A surface that mixes greasy and aromatic side chains with acidic groups and exposed backbone sets a binder a chemical problem: it must shield the oily parts from water without leaving polar groups buried and unpaired. Here that surface belongs to a DUF4440 domain-containing protein from Limimaricola, and the binder is a nanobody. All the structures and binding effects described here are computed, and none is measured.

Target sequence: MILPFPNLRPFPGSARKSIPPQEALLWKIERTLWGGRLSEARASTAADAVFILPDQSCPLRGVDIWTGWLQASDWSSVSLLDRLFTRSGGTILLAYRVSANQADSAIFEALCMSSFHLREGDWLRVSHQQTLLA

Starting nanobody: EVQLVESGGGLVQTGDSLRLSCAASGSTGTFLYWAWFRQAPGKQRELVARVNMYGSTNYADFAKVRFTISRDTAKQTVYLQMSSLRPEDTAVYYCAVTLFMRNYWGQGTQVTVSS

Modelled complex:
């Protein structure tokens, strides 16, 4: 069945609705990629996850994902903007625009997507992709 | 490990030009961003200019007219051409790059502009 009203997010400035607890948890988990403890980001990511990053010439898996994250990021602030949440069966997709700043200036801006699967009671990230904004 | 070496700073007079250079070593691939920051005595470090891997540039308001960032990817080098220098441009200028979610910083080069 195809629904006639595919509007999945409100317009900017419209009345905000409370975020369901499950969605709020996944946004907290996603933020750990951007300045949380590395151990938390790794714990919420499946061992077989795939990352695609704009400055890496191949998809990353396993320990190769975390080689660059071994040292804490020194961003002065990070914002996850224009956030979208959708669920299709056993998969949740988070999409967002990230602005990662240094000295209060945007240094890194990208469109990002993460996918999560429910595995043995926990939502684990199984993919992450970044597209660098011009 | 990526290492950055800035050069080209010095003592100049109001109205002079300087060209700063920053060379990266460590053979580390394509950087997401190259950036110049500056820090004057008693002030917070501030962005001067940045250029991303696609060549897109951004400037702080004070730099838009007088400064130009450019890069030579074959030499792994970024430049800052500074024109019409003023005493308020006196600062330590730092180069930064971003690779694989990490920021790397140079040690800085002093620029002093006398009246």
């Amino acid at each position: 069945m195809i629904l006639p009203f595919p509007n999945l997010r409100p317009f900017p400035g419209s009345a905000r609705k409370s975020i369901p607890p499950q969605e709020a948890l996944l946004w907290k988990i996603e933020r750990t990629l951007w300045g949380g403890r590395l151990s938390e980001a790794r714990a919420s990511t499946a061992a077989d996850a795939v990352f695609i990053l704009p400055d890496q010439s191949c998809p990353l898996r396993g320990v190769d994902i975390w080689t660059g994250w071994l040292q804490a990021s020194d961003w002065s602030s990070v914002s996850l903007l224009d956030r979208l949440f959708t669920r299709s069966g056993g998969t949740i997709l988070l999409a967002y625009r990230v602005s990662a700043n240094q000295a209060d200036s945007a240094i890194f801006e990208a469109l990002c997507m993460s996918s999560f699967h429910l595995r043995e009671g926990d939502w684990l990230r199984v993919s992450h992709q970044q597209t660098l904004l011009a | 490990e990526v290492q950055l070496v800035e050069s080209g700073g010095g003592l100049v007079q109001t109205g002079d030009s300087l060209r700063l250079s920053c060379a990266a070593s460590g053979s580390t691939g394509t950087f997401l961003y190259w950036a110049w920051f500056r820090q004057a005595p008693g002030k917070q470090r501030e962005l001067v200019a940045r250029v991303n891997m696609y060549g897109s540039t951004n400037y702080a308001d004070f730099a838009k007219v007088r400064f130009t960032i450019s890069r030579d990817t074959a030499k792994q080098t970024v430049y800052l051409q500074m024109s019409s220098l003023r005493p308020e441009d006196t600062a330590v200028y730092y180069c930064a790059v971003t690779l694989f979610m990490r920021n790397y910083w140079g040690q800085g080069t002093q620029v002093t502009v006398s009246s």

Numbering is sequential along each chain, with no antibody scheme. Every mutation is in the binder, and each variant is made from and compared with the running best, initially the starting nanobody.

What happens on changing leucine 32 to glutamate in CDR1 and arginine 50 to leucine in CDR2? The result is a large predicted loss, with no reliable pose. Leu32 lies against the target's Pro54, Asp55, Phe108 and Leu132, while Arg50 forms a salt bridge with target Glu109. Adding an acid beside Asp55 and removing that bridge could both hurt.

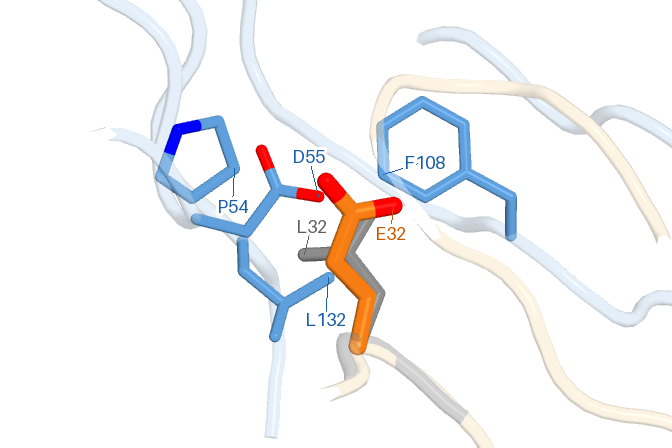
Leucine 32 to glutamate, overlaid on the earlier pose, with the old side chain gray, the new one orange and target Pro54, Asp55, Phe108 and Leu132 blue. Throughout, dashed lines are the polar contacts of just the one model drawn; a bond that most other predictions lack is treated as absent in the text.

In CDR3, how do arginine 102 to phenylalanine and asparagine 103 to aspartate fare? They bring a large predicted loss and no dependable placement. The original residues hydrogen-bond to target Gln71 and Asp74 respectively. Phenylalanine cannot replace the first bond, and aspartate may repel Asp74.

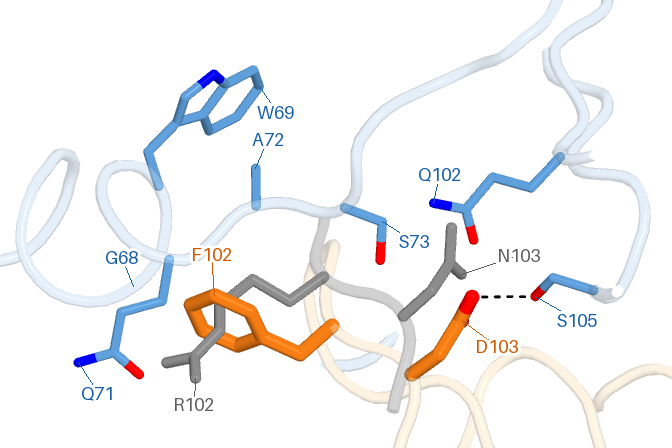
Arginine 102 to phenylalanine and asparagine 103 to aspartate, with target Gly68, Gln71 and Ser73.

What about serine 56 to glutamate in CDR2 with threonine 98 to proline in CDR3? Again the predicted loss is large, and the pose is uncertain. Ser56 rests on target Ala134 and Thr98 only grazes the target, so contacts explain little. Proline may distort the loop.

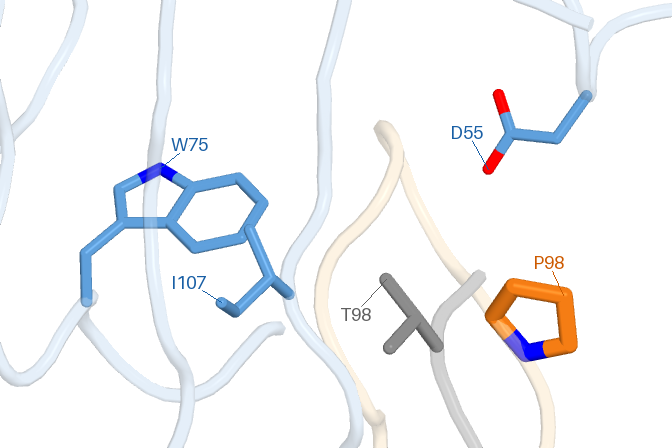
Threonine 98 to proline, with target Asp55, Trp75 and Ile107.

Where do tyrosine 33 to asparagine in CDR1 and leucine 99 to tyrosine in CDR3 lead? They yield a predicted gain and become the running best. Asn33 keeps the hydrogen bond to target Ile107's backbone but gives up the ring's packing and its bond to target Glu109. Tyr99 settles against target Asp55, which leucine only brushes. With Arg50's salt bridge also gone, the contacts do not readily explain the gain.

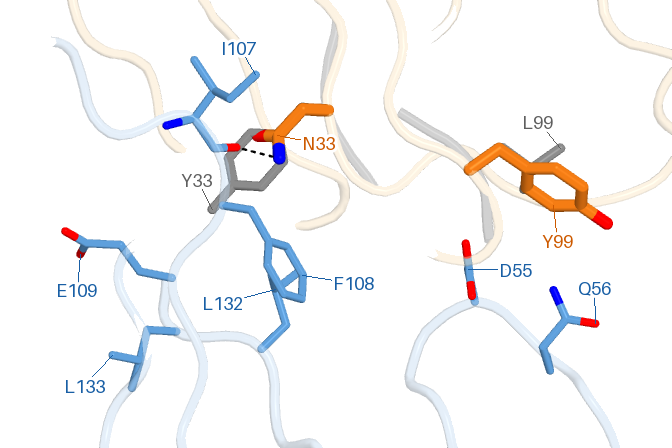
Tyrosine 33 to asparagine and leucine 99 to tyrosine, with target Asp55, Ile107, Phe108 and Glu109.

What follows from tyrosine 54 to valine in CDR2 and arginine 102 to leucine? A predicted loss follows. Leu102 packs against target Gln71, which arginine now scarcely reaches, but Val54 loses target Leu133 while keeping Leu132 and Ala134. The smaller side chain may cover this nonpolar stretch less well.

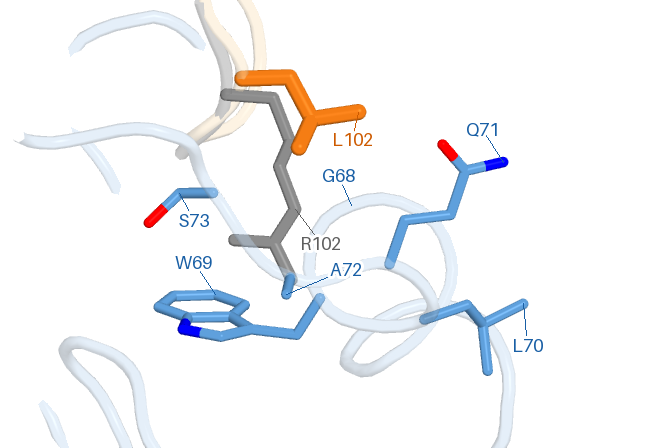
Arginine 102 to leucine, with target Gly68, Leu70 and Gln71.

How does the binder respond to serine 56 to isoleucine and, in CDR3, phenylalanine 100 to proline? It takes a large predicted loss, with no trustworthy pose. Ser56 touches only target Ala134, whereas Phe100 nestles among target Leu53, Gln56 and Leu60 and bonds through its backbone to Asp55. Proline lacks both the aromatic ring and a backbone NH, making it the likelier cause.

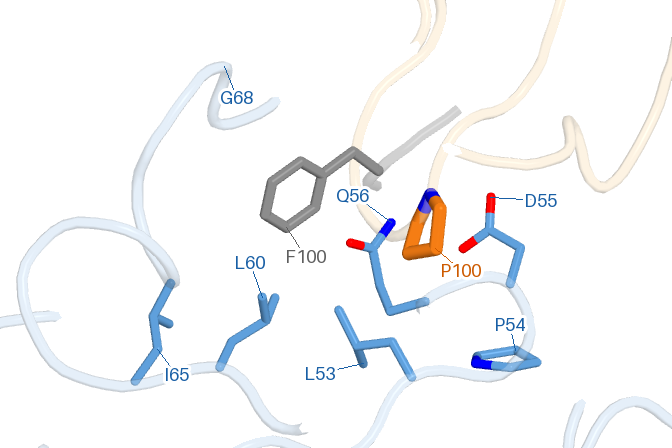
Phenylalanine 100 to proline, with target Leu53, Asp55, Gln56 and Leu60.

What do asparagine 33 to leucine and tyrosine 99 to glutamine do? Predicted binding is essentially unchanged, so the running best stays. Leu33 swaps a hydrogen bond for packing on target Ile107, and Gln99 makes only faint contact with target Asp55. These positions may be tolerant, or the effects may cancel.

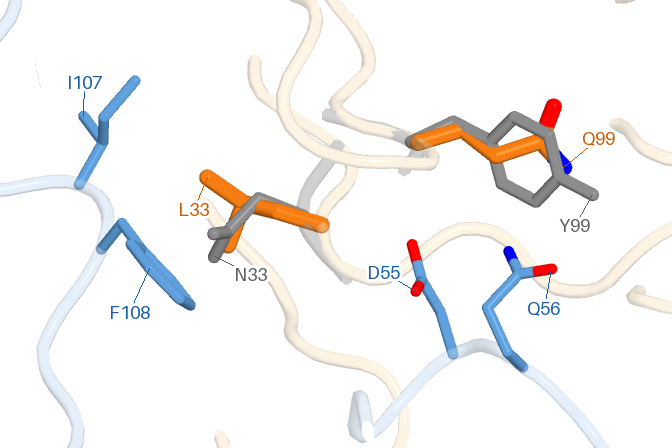
Asparagine 33 to leucine and tyrosine 99 to glutamine, with target Asp55 and Ile107.

And tyrosine 54 to valine, paired with tyrosine 104 to aspartate in CDR3? This variant shows a large predicted loss and cannot be placed with confidence. Valine again removes the ring from target Leu132, Leu133 and Ala134. Tyr104 has no stable target contact, so any harm there may come through loop shape or added negative charge.

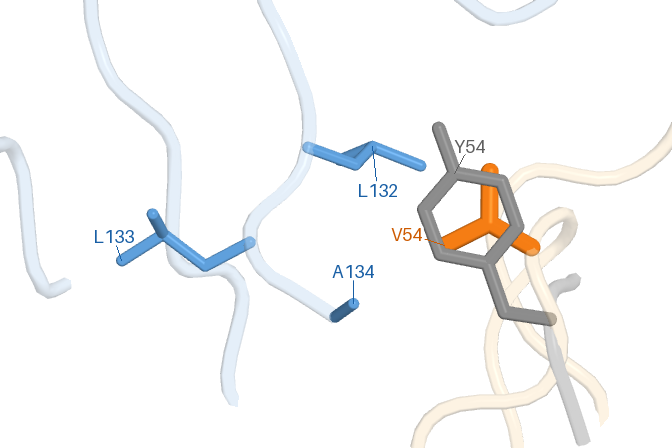
Tyrosine 54 to valine, with target Leu132, Leu133 and Ala134.

Within CDR1, what comes of threonine 30 to leucine and leucine 32 to phenylalanine? A large predicted loss results, without a credible pose. Thr30 skims target Asp55, and Leu32 already sits between that residue and target Phe108. Bulkier side chains may crowd the space.

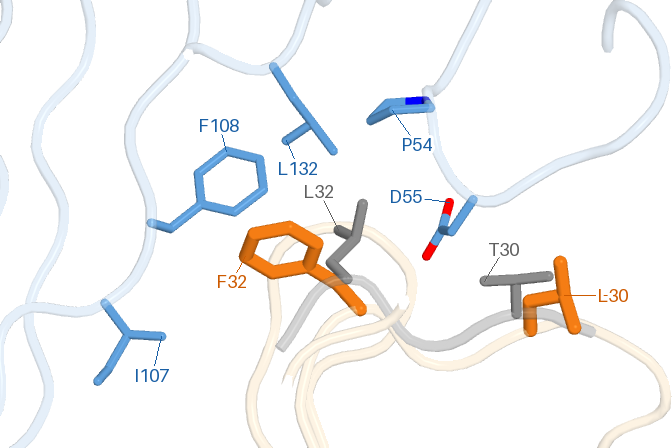
Threonine 30 to leucine and leucine 32 to phenylalanine, with target Asp55, Phe108 and Leu132.

How do asparagine 33 to tryptophan and, in CDR2, methionine 53 to isoleucine work out? The predicted loss is large. Trp33 keeps its backbone partner and adds packing on target Ile107 and Phe108, but Ile53 leaves target Pro54 and Leu132 for Asp55. The binder's Asn52 and Tyr54 also lose target Leu133, suggesting that CDR2 is dislodged.

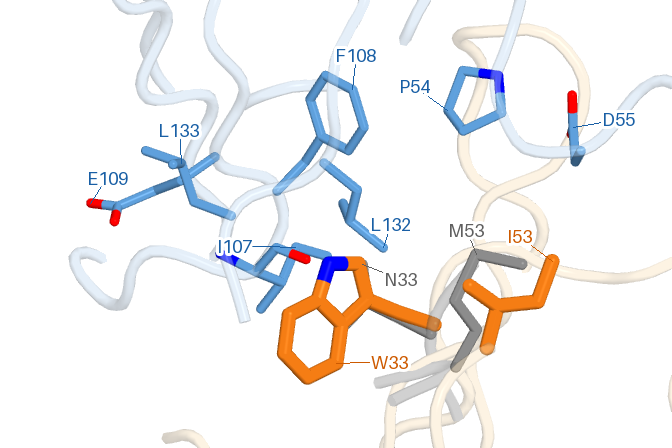
Asparagine 33 to tryptophan and methionine 53 to isoleucine, with target Pro54, Ile107, Phe108 and Leu132.

What is the effect of leucine 32 to serine with arginine 102 to asparagine? It is a predicted gain, and both mutations enter the running best. Ser32 keeps target Asp55 and Phe108 but releases Pro54 and Leu132, while Asn102 replaces a glancing contact with a hydrogen bond to target Gly68's backbone. Reduced crowding, the new bond or both could be responsible.

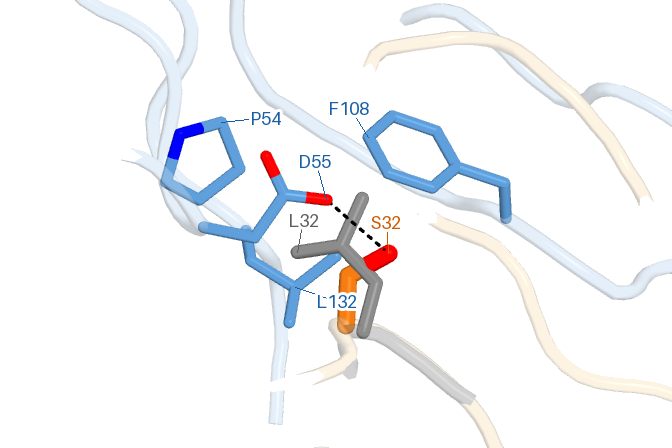
Leucine 32 to serine, with target Pro54, Asp55, Phe108 and Leu132.

In CDR3, what happens with methionine 101 to tryptophan and asparagine 102 to arginine? The pair gives a predicted gain and is carried forward. Methionine touches target Trp34 and Trp69; tryptophan also reaches Phe51, Leu53, Trp66 and Phe108 and hydrogen-bonds to the backbone of target Leu33. Arg102 trades the Gly68 bond for a salt bridge with target Asp74, and the binder's Thr28 and Thr30 gain bonds to target Gln56 and Asp55. Filling an aromatic pocket plausibly helps, though neither mutation is tested alone.

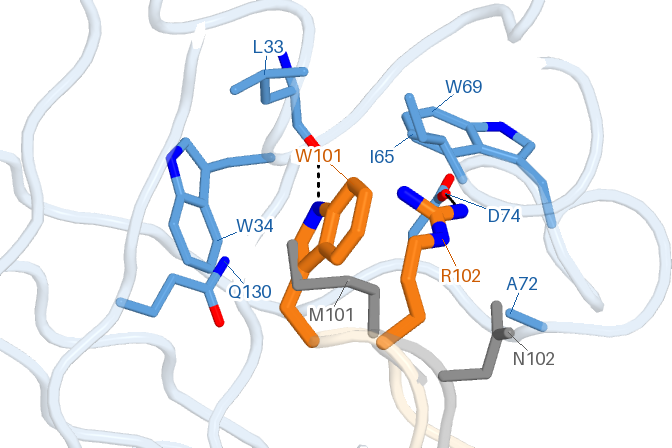
Methionine 101 to tryptophan and asparagine 102 to arginine, with target Leu33, Trp34, Trp69 and Asp74.

What of methionine 53 to leucine with tyrosine 54 to phenylalanine? The prediction holds about level, and neither is kept. Leu53 retains target Leu132 but loses Pro54. Phe54 preserves tyrosine's packing, suggesting that the hydroxyl is dispensable.

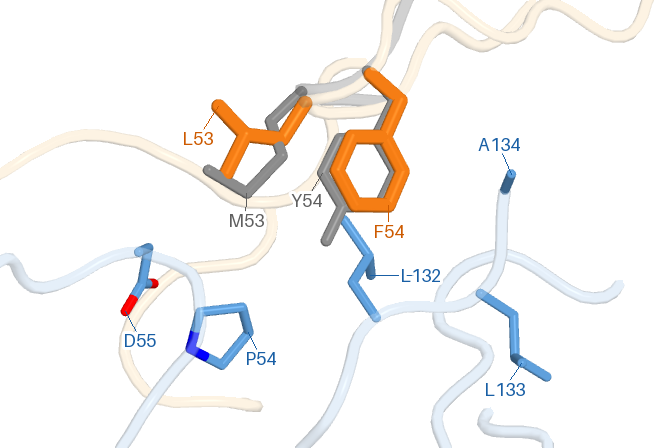
Methionine 53 to leucine and tyrosine 54 to phenylalanine, with target Pro54, Leu132, Leu133 and Ala134.

How do serine 32 to arginine and, in CDR2, asparagine 52 to tyrosine compare? They produce a large predicted loss. Arg32 gains a salt bridge with target Asp55, but Tyr52 gives up asparagine's bond to target Leu133 for one to Ala106. The pose shifts and the binder's Thr28 and Thr30 lose their hydrogen bonds, perhaps to accommodate the added bulk.

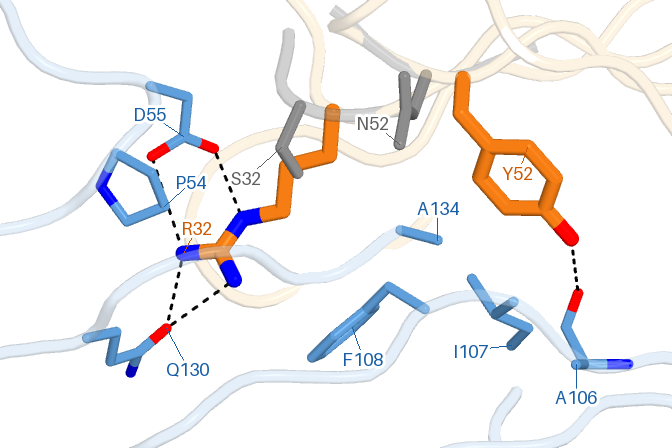
Serine 32 to arginine and asparagine 52 to tyrosine, with target Asp55, Ala106, Gln130 and Ala134.

What do serine 32 to asparagine and asparagine 103 to glutamine bring? Modest as they look, the predicted loss is large. Asn32 bonds to target Asp55 but leaves Leu132, and Gln103 bonds to target Gln102 while losing the backbone pairing with Ser73. Contacts of the binder's Thr28 and Thr30 weaken too, so the new bonds may come at the cost of loop fit.

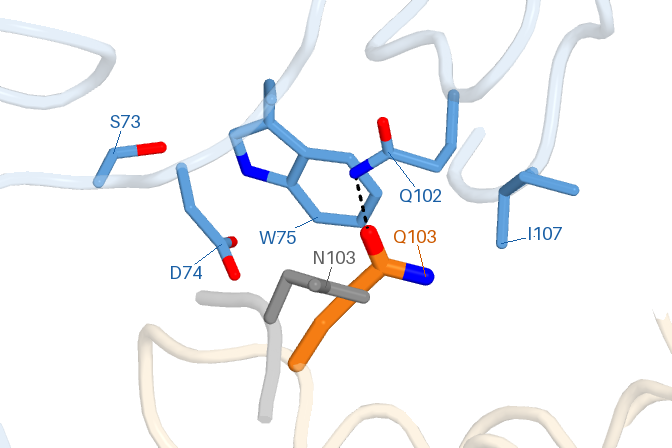
Asparagine 103 to glutamine, with target Ser73, Trp75 and Gln102.

Where do methionine 53 to tryptophan and phenylalanine 100 to valine leave the design? They leave it with a large predicted loss. Trp53 keeps target Leu132 but not Pro54. Val100 retains the backbone bond to target Asp55 yet loses all the ring's packing, including target Leu53, Leu60 and Ile65, probably leaving that patch uncovered.

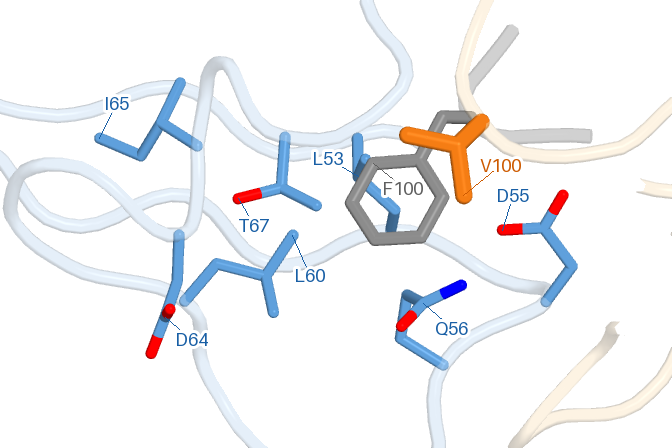
Phenylalanine 100 to valine, with target Leu53, Asp55, Leu60 and Ile65.

What results from phenylalanine 100 to glutamate with arginine 102 to lysine? The outcome is a predicted loss. Glu100 still meets target Leu53, Asp55 and Gln56 but misses Leu60, Ile65 and Thr67, and its charge seems ill suited to this greasy patch. Lys102 keeps arginine's packing without the salt bridge to target Asp74.

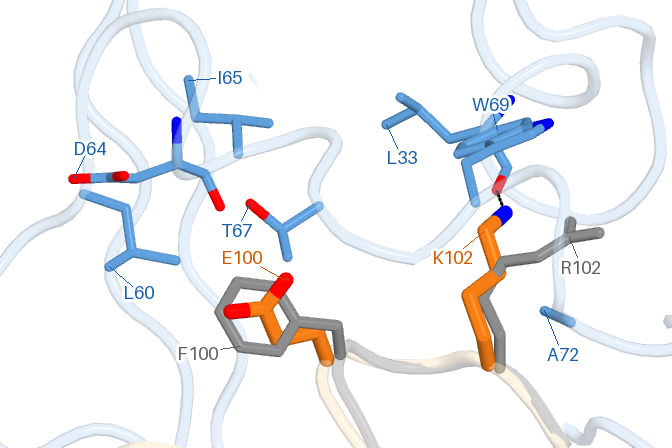
Phenylalanine 100 to glutamate and arginine 102 to lysine, with target Leu60, Ile65, Trp69 and Ala72.

The best design overall carries leucine 32 to serine, tyrosine 33 to asparagine, leucine 99 to tyrosine and methionine 101 to tryptophan, with arginine restored at 102. It shows a large predicted gain over the start, and its interface is modelled with confidence.

Final nanobody: EVQLVESGGGLVQTGDSLRLSCAASGSTGTFSNWAWFRQAPGKQRELVARVNMYGSTNYADFAKVRFTISRDTAKQTVYLQMSSLRPEDTAVYYCAVTYFWRNYWGQGTQVTVSS

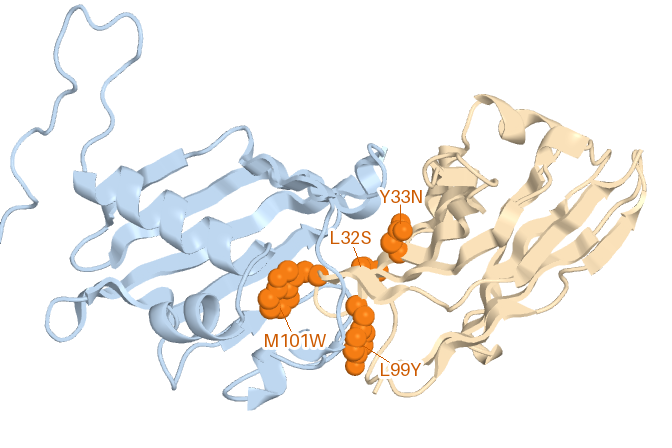
The final complex, with the target pale blue, the binder pale orange and side chains that differ from the start as orange spheres.

What, then, does this target want? Since mutations come in pairs, individual preferences are inferences. The predictions favor an aromatic core in the binder's CDR3: Phe100 against target Leu53, Leu60 and Ile65, and Trp101 in the pocket around target Trp34 and Trp69. Beside it, Arg102 pairs with target Asp74, and Asn103 bonds to the backbone of target Ser73.

In CDR2, they favor keeping Arg50 near target Glu109, Asn52 bonded to target Leu133, methionine or leucine at 53, and an aromatic ring at 54 over target Leu132 to Ala134. In CDR1, they favor a small serine at 32, with Thr28 and Thr30 bonding to target Gln56 and Asp55. Binder positions 33 and 99 appear more flexible in their demands. The changes to avoid are new acids near the target's acids, proline in CDR3, removal of the rings at 54 and 100, and extra bulk at 32, 52 or 53, even when it brings a new bond.